Shaping a minibinder against human YbeY

This site on the human endoribonuclease YbeY posed a problem of mixed chemistry. Its strands and helices presented aliphatic and aromatic side chains among acidic groups and exposed backbone, so a partner had to cover greasy surface while compensating polar atoms for the water they lost. Whether each change strengthened, weakened or maintained binding was computed rather than measured, as were all the structures.

The target sequence was: MSLVIRNLQRVIPIRRAPLRSKIEIVRRILGVQKFDLGIICVDNKNIQHINRIYRDRNVPTDVLSFPFHEHLKAGEFPQPDFPDDYNLGDIFLGVEYIFHQCKENEDYNDVLTVTATHGLCHLLGFTHGTEAEWQQMFQKEKAVLDELGRRTGTRLQPLTRGLFGGS

The starting binder, 92 residues long, was: SEEELRRRLREAREYAERVRRGGGSIDELIRKLKRLAVAYRRSGHFLELYMHLLAIIAAWAELRRGPSPERVEKVQRQLDEAIAAMRAVESQ

In silico complex, binder last:
Amino acid sequence: MSLVIRNLQRVIPIRRAPLRSKIEIVRRILGVQKFDLGIICVDNKNIQHINRIYRDRNVPTDVLSFPFHEHLKAGEFPQPDFPDDYNLGDIFLGVEYIFHQCKENEDYNDVLTVTATHGLCHLLGFTHGTEAEWQQMFQKEKAVLDELGRRTGTRLQPLTRGLFGGS
Amino acid sequence: SEEELRRRLREAREYAERVRRGGGSIDELIRKLKRLAVAYRRSGHFLELYMHLLAIIAAWAELRRGPSPERVEKVQRQLDEAIAAMRAVESQ
Repeated sequence: MSLVIRNLQRVIPIRRAPLRSKIEIVRRILGVQKFDLGIICVDNKNIQHINRIYRDRNVPTDVLSFPFHEHLKAGEFPQPDFPDDYNLGDIFLGVEYIFHQCKENEDYNDVLTVTATHGLCHLLGFTHGTEAEWQQMFQKEKAVLDELGRRTGTRLQPLTRGLFGGS
Repeated sequence: SEEELRRRLREAREYAERVRRGGGSIDELIRKLKRLAVAYRRSGHFLELYMHLLAIIAAWAELRRGPSPERVEKVQRQLDEAIAAMRAVESQ
């Protein structure tokens, strides 16, 4: 039952300890701290590569999520039969892409946290293919980020609509 | 251990080739590939293999949700690419 954060790039300095701390709180808020989770921080080249492999889109993006439990509907919890299946899956976090999309008035570490939280919601079956699905996911993200902000003394907002297509 | 991980990789690749030839069970293969992906997440090595493992798992999930000729072709291509990626790591 562990959170693994791997930094597989050297283009953008990132601080894994602050990111880990915030995502551990997000896992507790969501009630999924018993499940393994992988977050893989990559540069534009590598996230473009996985985006091409997975989605046939040869462009970088902010985040790609690979659920372990691929049939969850939003609001369902995984109920694995085996200990080895206590796994949410993996999030590829495009830290270089995010850095260059980050606005001057935004805190980069906050944007990383919000983007990773978005990816985590995808691992739990939330989608944004329709307006109704988008609103459900947005409300979930906002509830989680509001509670994270309360626990950490910060103010966080879901990212722009463009980031929802990066899943 | 590295020896155990290489053994599991070889076994998964052999099973994947069997499934490619129309044998075995693709559901059993996907279970093997999911466990292999977890092991490579922990090691932090062989990013190319890891990406292909995740991609074939995702392609299979898409095919199961809504079968189509395009999704069948994607699974077949992704399986070939995953086998190639596994062979590349075995040869190192």

Binder helix 3 laid L47, Y50, M51 and L54 across a patch that included target L8, I40, I50, F66 and F92. From the preceding loop, binder R41 reached target D90, while helices 2 and 4 added polar contacts. Each design was made from the best design so far, and its mutations were carried forward only if predicted binding improved.

The first design changed H to F at position 45, L to F at position 54 and K to F at position 74. Binder H45 had no lasting contact, L54 rested on target F66, D90 and F92, and binder K74 hydrogen-bonded to the backbone of target Y54. Checked in silico, the combination looked like a wash. The binder shifted, with its F54 against target I50, F66 and F92, while the other new rings found no steady partner.

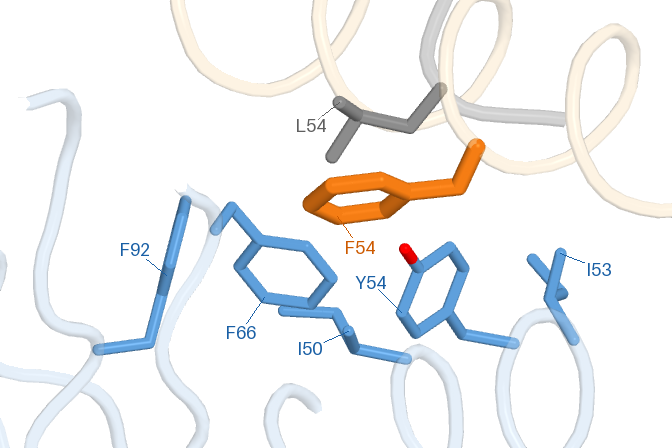
L to F at position 54, with the old binder laid onto the new pose, the old side chain gray, the new one orange and target I50, I53, Y54, F66 and F92 blue. Dashes in these pictures mark polar contacts in a single prediction; the text goes by what most predictions agree on, which may be fewer bonds.

Next came R to Y at position 41, Y to E at position 50 and Q to M at position 78. Binder R41 had formed a salt bridge with target D90 and hydrogen bonds with target N87, G89 and R6. Binder Y50 had also bonded to that aspartate, and Q78 to the backbone of target I53. As a result of these mutations, much predicted affinity was lost. In a different pose, binder Y41 lay on target I40, D90 and F92, and binder E50 bonded to target N46. Removing a positive charge and adding a negative one near an aspartate probably undermined the original arrangement.

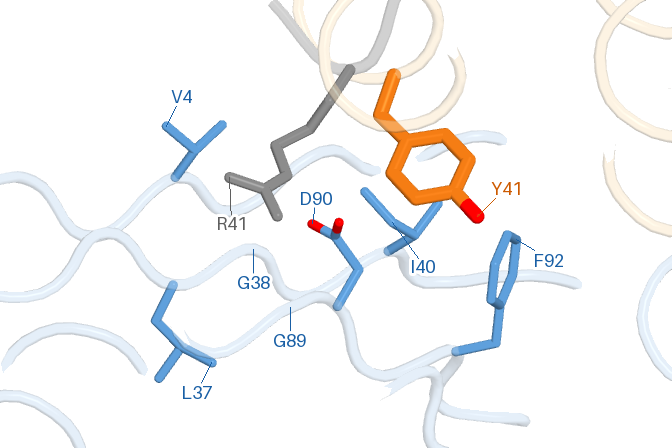
R to Y at position 41, with target V4, L37, G38, I40, G89, D90 and F92.

Another design changed L to A at position 5, A to T at position 37 and V to A at position 38. Of these, only V38 reached the target, grazing its N87. In this variant, modelled binding was stronger than in the starting design, and it became the best design so far. Binder A38 still only grazed target N87, and the other two stayed out of contact, so the contacts did not explain the gain.

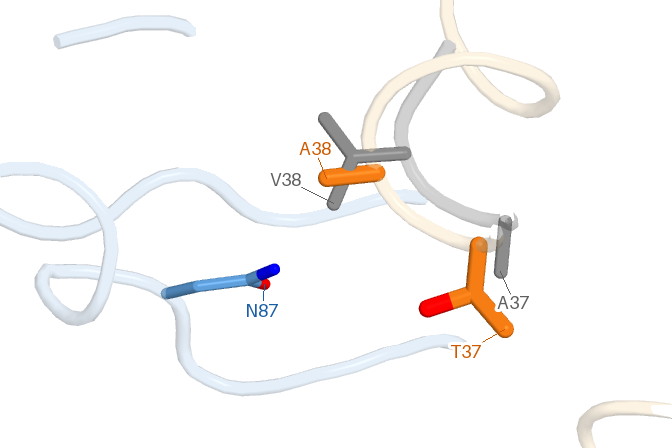
V to A at position 38 and A to T at position 37, with target N87.

Onto that background went R to P at position 35, R to Y at position 42, Y to F at position 50 and I to N at position 57. Binder R35 had no steady partner, and I57 brushed target E70. The backbone of binder R42 bonded to target R6, while binder Y50 covered target I40 and F92 and bonded to D90. Set against the best design so far, predicted affinity came out even. The pose shifted, binder Y42 kept the backbone bond, and F50 lay on target F66 and F92. In this combination, the hydroxyl at position 50 appeared dispensable.

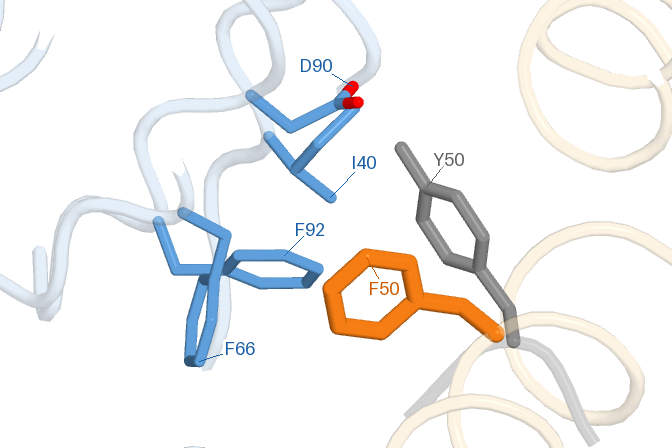
Y to F at position 50, with target I40, F66, D90 and F92.

A single mutation followed, M to F at position 51, where methionine nestled among target N46, H49, I50, I53 and F92. It rendered the binder less sticky toward the target in the prediction. The ring kept target H49, I50 and F92 but lost N46 and I53. In this pose, a flexible chain probably followed the surface better than a rigid ring.

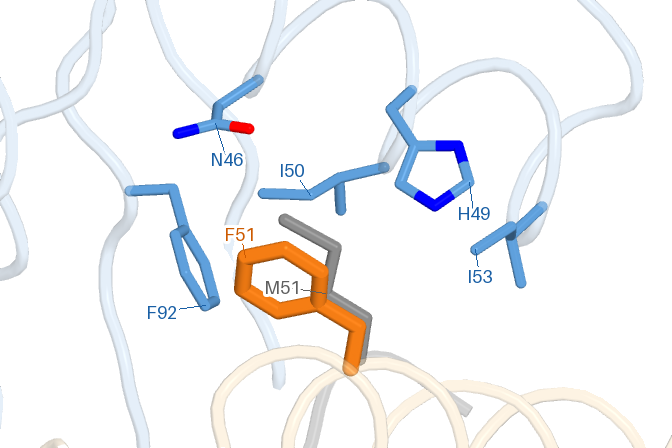
M to F at position 51, with target N46, H49, I50, I53 and F92.

The next design combined R to E at position 41, M to N at position 51 and R to H at position 77. The arginines had paired with target D90 and D56 respectively, and the methionine had covered the patch around target I50. Computed affinity afterward stood far below that of the best design so far. The binder moved, leaving its E41 on target R6 and its N51 on target I53, with both salt bridges gone. Charge reversal near target D90 and a polar amide on greasy surface were both plausible causes.

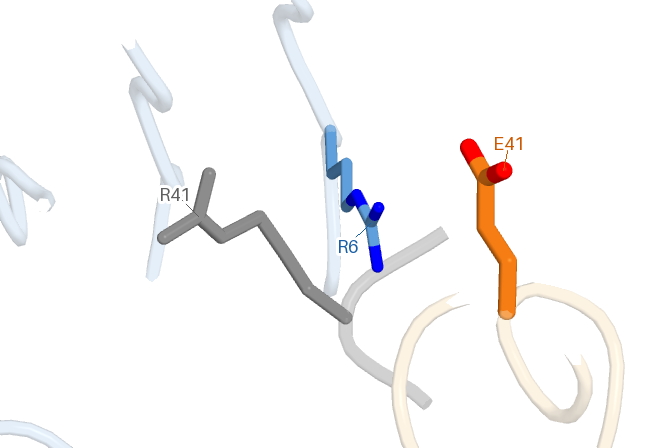
R to E at position 41, with target R6 and the old binder laid onto the new pose.

M to F at position 51 was then joined by L to A at position 63 and K to R at position 74. The methionine sat around target I50, the leucine had no lasting contact, and the lysine bonded to the backbone of target Y54. Tested computationally, this looked like a downgrade. Binder R74 kept that bond and added a salt bridge to target D56, but binder F51 again missed target N46 and I53. The new charge pair apparently could not offset the poorer fit.

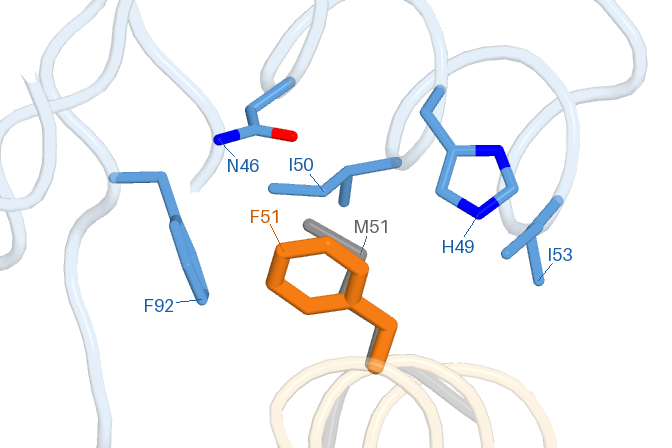
M to F at position 51, among target N46, H49, I50, I53 and F92.

K to F at position 74 was tried alone, replacing the lysine that bonded to the backbone of target Y54. As a result, predicted affinity was neither gained nor lost. Binder F74 and A55 both leaned on that tyrosine, while binder R77 lost its salt bridge to target D56. New packing seemed roughly to repay the polar contacts given up.

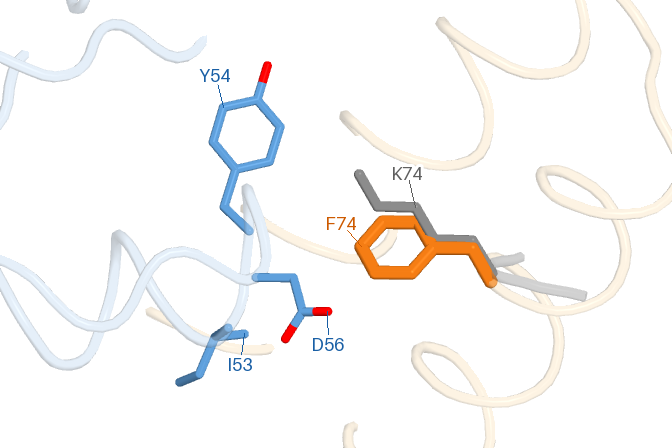
K to F at position 74, with target I53, Y54 and D56.

Then came S to G at position 1, A to V at position 38, E to R at position 73 and Q to S at position 78. Binder S1 and E73 had no steady partners, A38 grazed target N87, and binder Q78 bonded to the backbone of target I53. In this variant, binding was expected to be weaker than in the best design so far. Binder S78 made no lasting contact, and R41 lost its hold on target V4 and N87. Serine may have been too short, or the restored valine may have disturbed the nearby arginine.

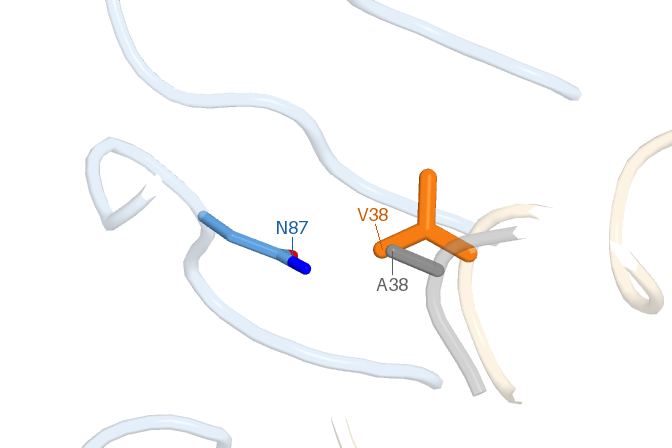
A to V at position 38, with target N87.

The following design changed L to P at position 47, Y to I at position 50, M to K at position 51 and K to F at position 74. The old residues' partners included target L8, D90, I50 and Y54, respectively. Against the best design so far, modelled affinity came out far behind. In a shifted pose, binder I50 scarcely reached target I40, and binder K51 had moved to target L8. Likely contributors were the lost ring, a charge facing hydrophobic surface and a proline that could distort helix 3.

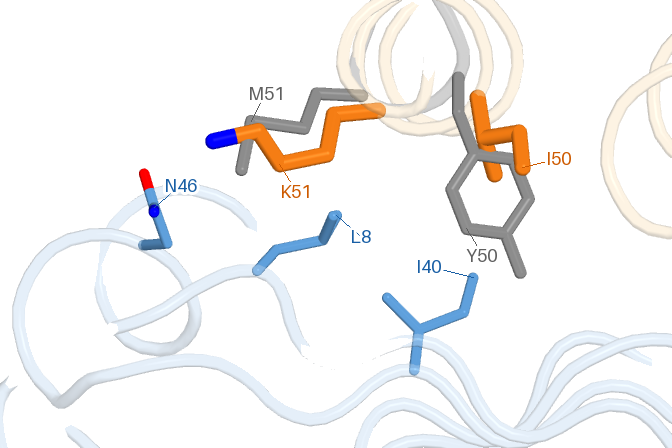
M to K at position 51 and Y to I at position 50, with target L8, I40 and N46 and the old binder laid onto the new pose.

L to P at position 47 also appeared with S to D at position 25, E to M at position 62 and R to E at position 77. The leucine had touched target L8, the serine had no steady partner, the glutamate brushed target Y54, and the arginine paired with target D56. These mutations were predicted to make the binder much less sticky. Binder M62 spread over target Y54, R55 and D56, but the pose shifted, binder P47 only grazed target L8, and the salt bridge from position 77 vanished. The proline or the reversed charge probably outweighed the added packing.

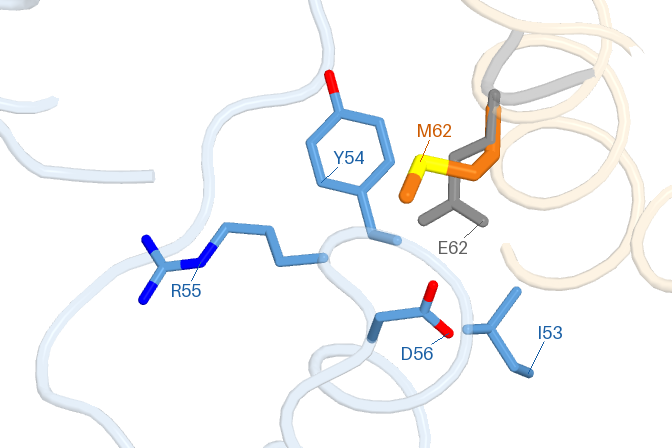
E to M at position 62, with target I53, Y54, R55 and D56 and the old binder laid onto the new pose.

Next was L to D at position 54, where leucine lay on target F66 and F92. Predicted affinity stood slightly above that of the best design so far, and the mutation was carried forward. Binder D54 sat against target Y54 and F66 in a shifted pose. Binder R8 now paired with target D84 and binder K34 bonded to the backbone of target P67, although binder E48 left target H49. Aspartate is an unlikely partner for aromatic rings, so the small gain may have come from the repositioning.

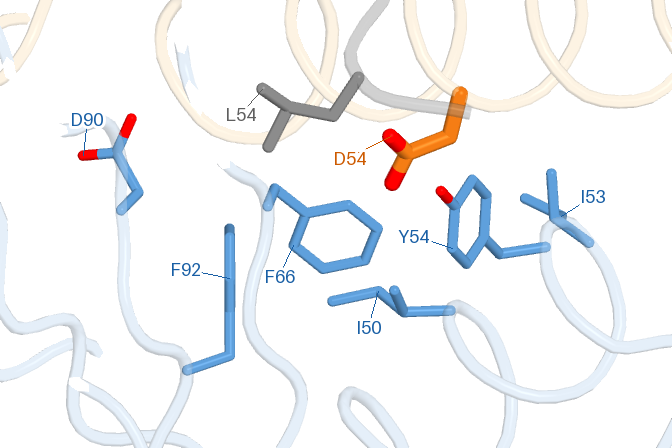
L to D at position 54, with target I50, I53, Y54, F66, D90 and F92.

That design received H to N at position 45, M to F at position 51, D to L at position 54 and K to R at position 74. Here the histidine and lysine lacked steady partners, the methionine touched target H49, I50 and I53, and the aspartate touched target Y54 and F66. Checked in silico, the set looked like an upgrade, and it became the best design so far. Binder F51 and L54 kept their predecessors' partners, while R74 brushed target I53. The shifted pose may have accommodated a ring that had fitted poorly before, and leucine may have suited its aromatic neighbours, but no mutation could be credited alone.

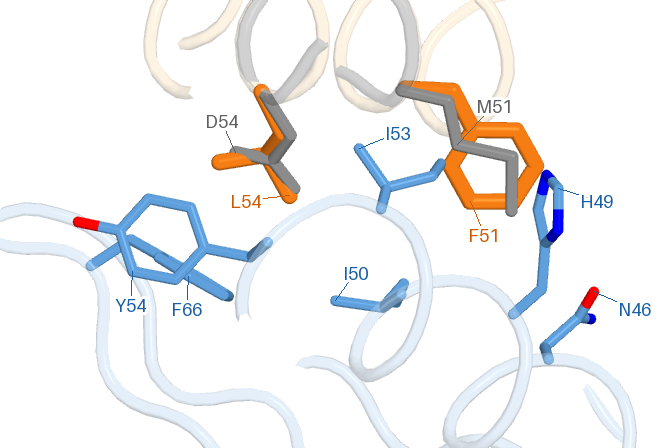
M to F at position 51 and D to L at position 54, with target N46, H49, I50, I53, Y54 and F66.

A further design changed E to R at position 4, R to V at position 31, F to I at position 46 and Y to H at position 50. The glutamate sat near the like charge of target D84, and the arginine paired with target D85. The phenylalanine covered target I40 and F92, and the tyrosine bonded to target D90. As a result of the changes, computed affinity neither rose nor fell appreciably. Binder R4 paired with target D84 and binder H50 kept the hydrogen bond, but V31 lost contact and I46 touched only lightly. Gains and losses plausibly cancelled.

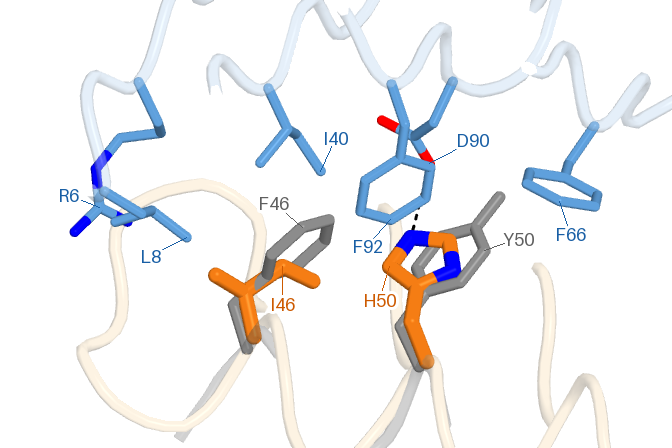
Y to H at position 50 and F to I at position 46, with target R6, L8, I40, F66, D90 and F92.

Another combined D to S at position 27, E to M at position 48, Y to R at position 50 and H to Q at position 52. Only the tyrosine had steady contacts, with target F66, D90 and F92. In this variant, predicted binding was far weaker than in the best design so far. The pose shifted, and binder R50 formed a salt bridge with target D90 but approached the positive target R6 and gave up the aromatic packing. Matching one charge apparently did not satisfy the whole neighbourhood.

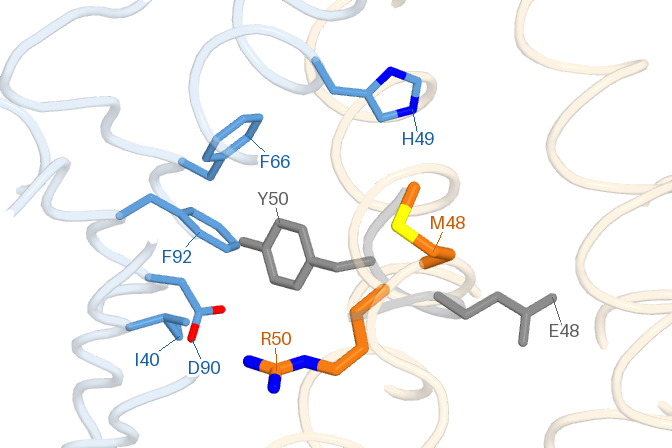
Y to R at position 50 and E to M at position 48, with target I40, H49, F66, D90 and F92.

The overall best design carried L to A at position 5, A to T at position 37, V to A at position 38, H to N at position 45, M to F at position 51 and K to R at position 74. It was predicted to bind far better than the start, with a confidently modelled interface.

Its sequence was: SEEEARRRLREAREYAERVRRGGGSIDELIRKLKRLTAAYRRSGNFLELYFHLLAIIAAWAELRRGPSPERVERVQRQLDEAIAAMRAVESQ

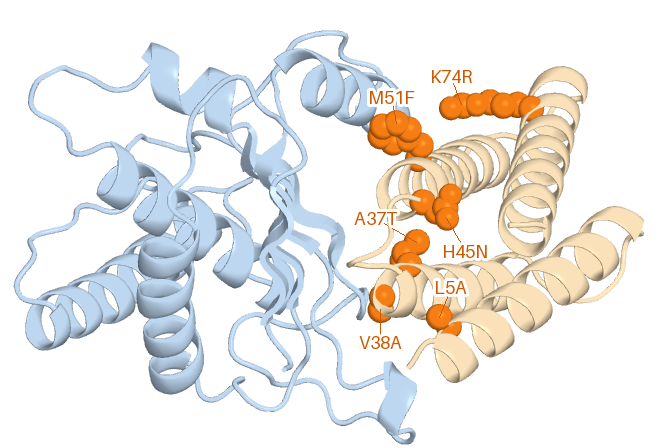
The whole final complex, with the target pale blue, the binder pale orange and side chains that differ from the start as orange spheres.

Taken together, the predictions favored arginine at binder position 41, pairing with target D90 and bonding to target N87 and G89. They favored an aromatic ring at binder position 50, where phenylalanine and histidine were tolerated in combinations and tyrosine offered both packing and a hydrogen bond. Hydrophobic binder residues at 46, 47, 51, 54 and 57 covered the greasy patch, although phenylalanine at 51 depended on context and aspartate at 54 was also accommodated. In the best design, binder R7, R8, R31, K34 and R35 supplied positive charge to target E70, D84 and D85. The predictions disfavored combinations that replaced binder R41, removed the ring at 50, made 51 polar or charged, put proline at 47 or replaced binder R77, though none of these changes was tested alone.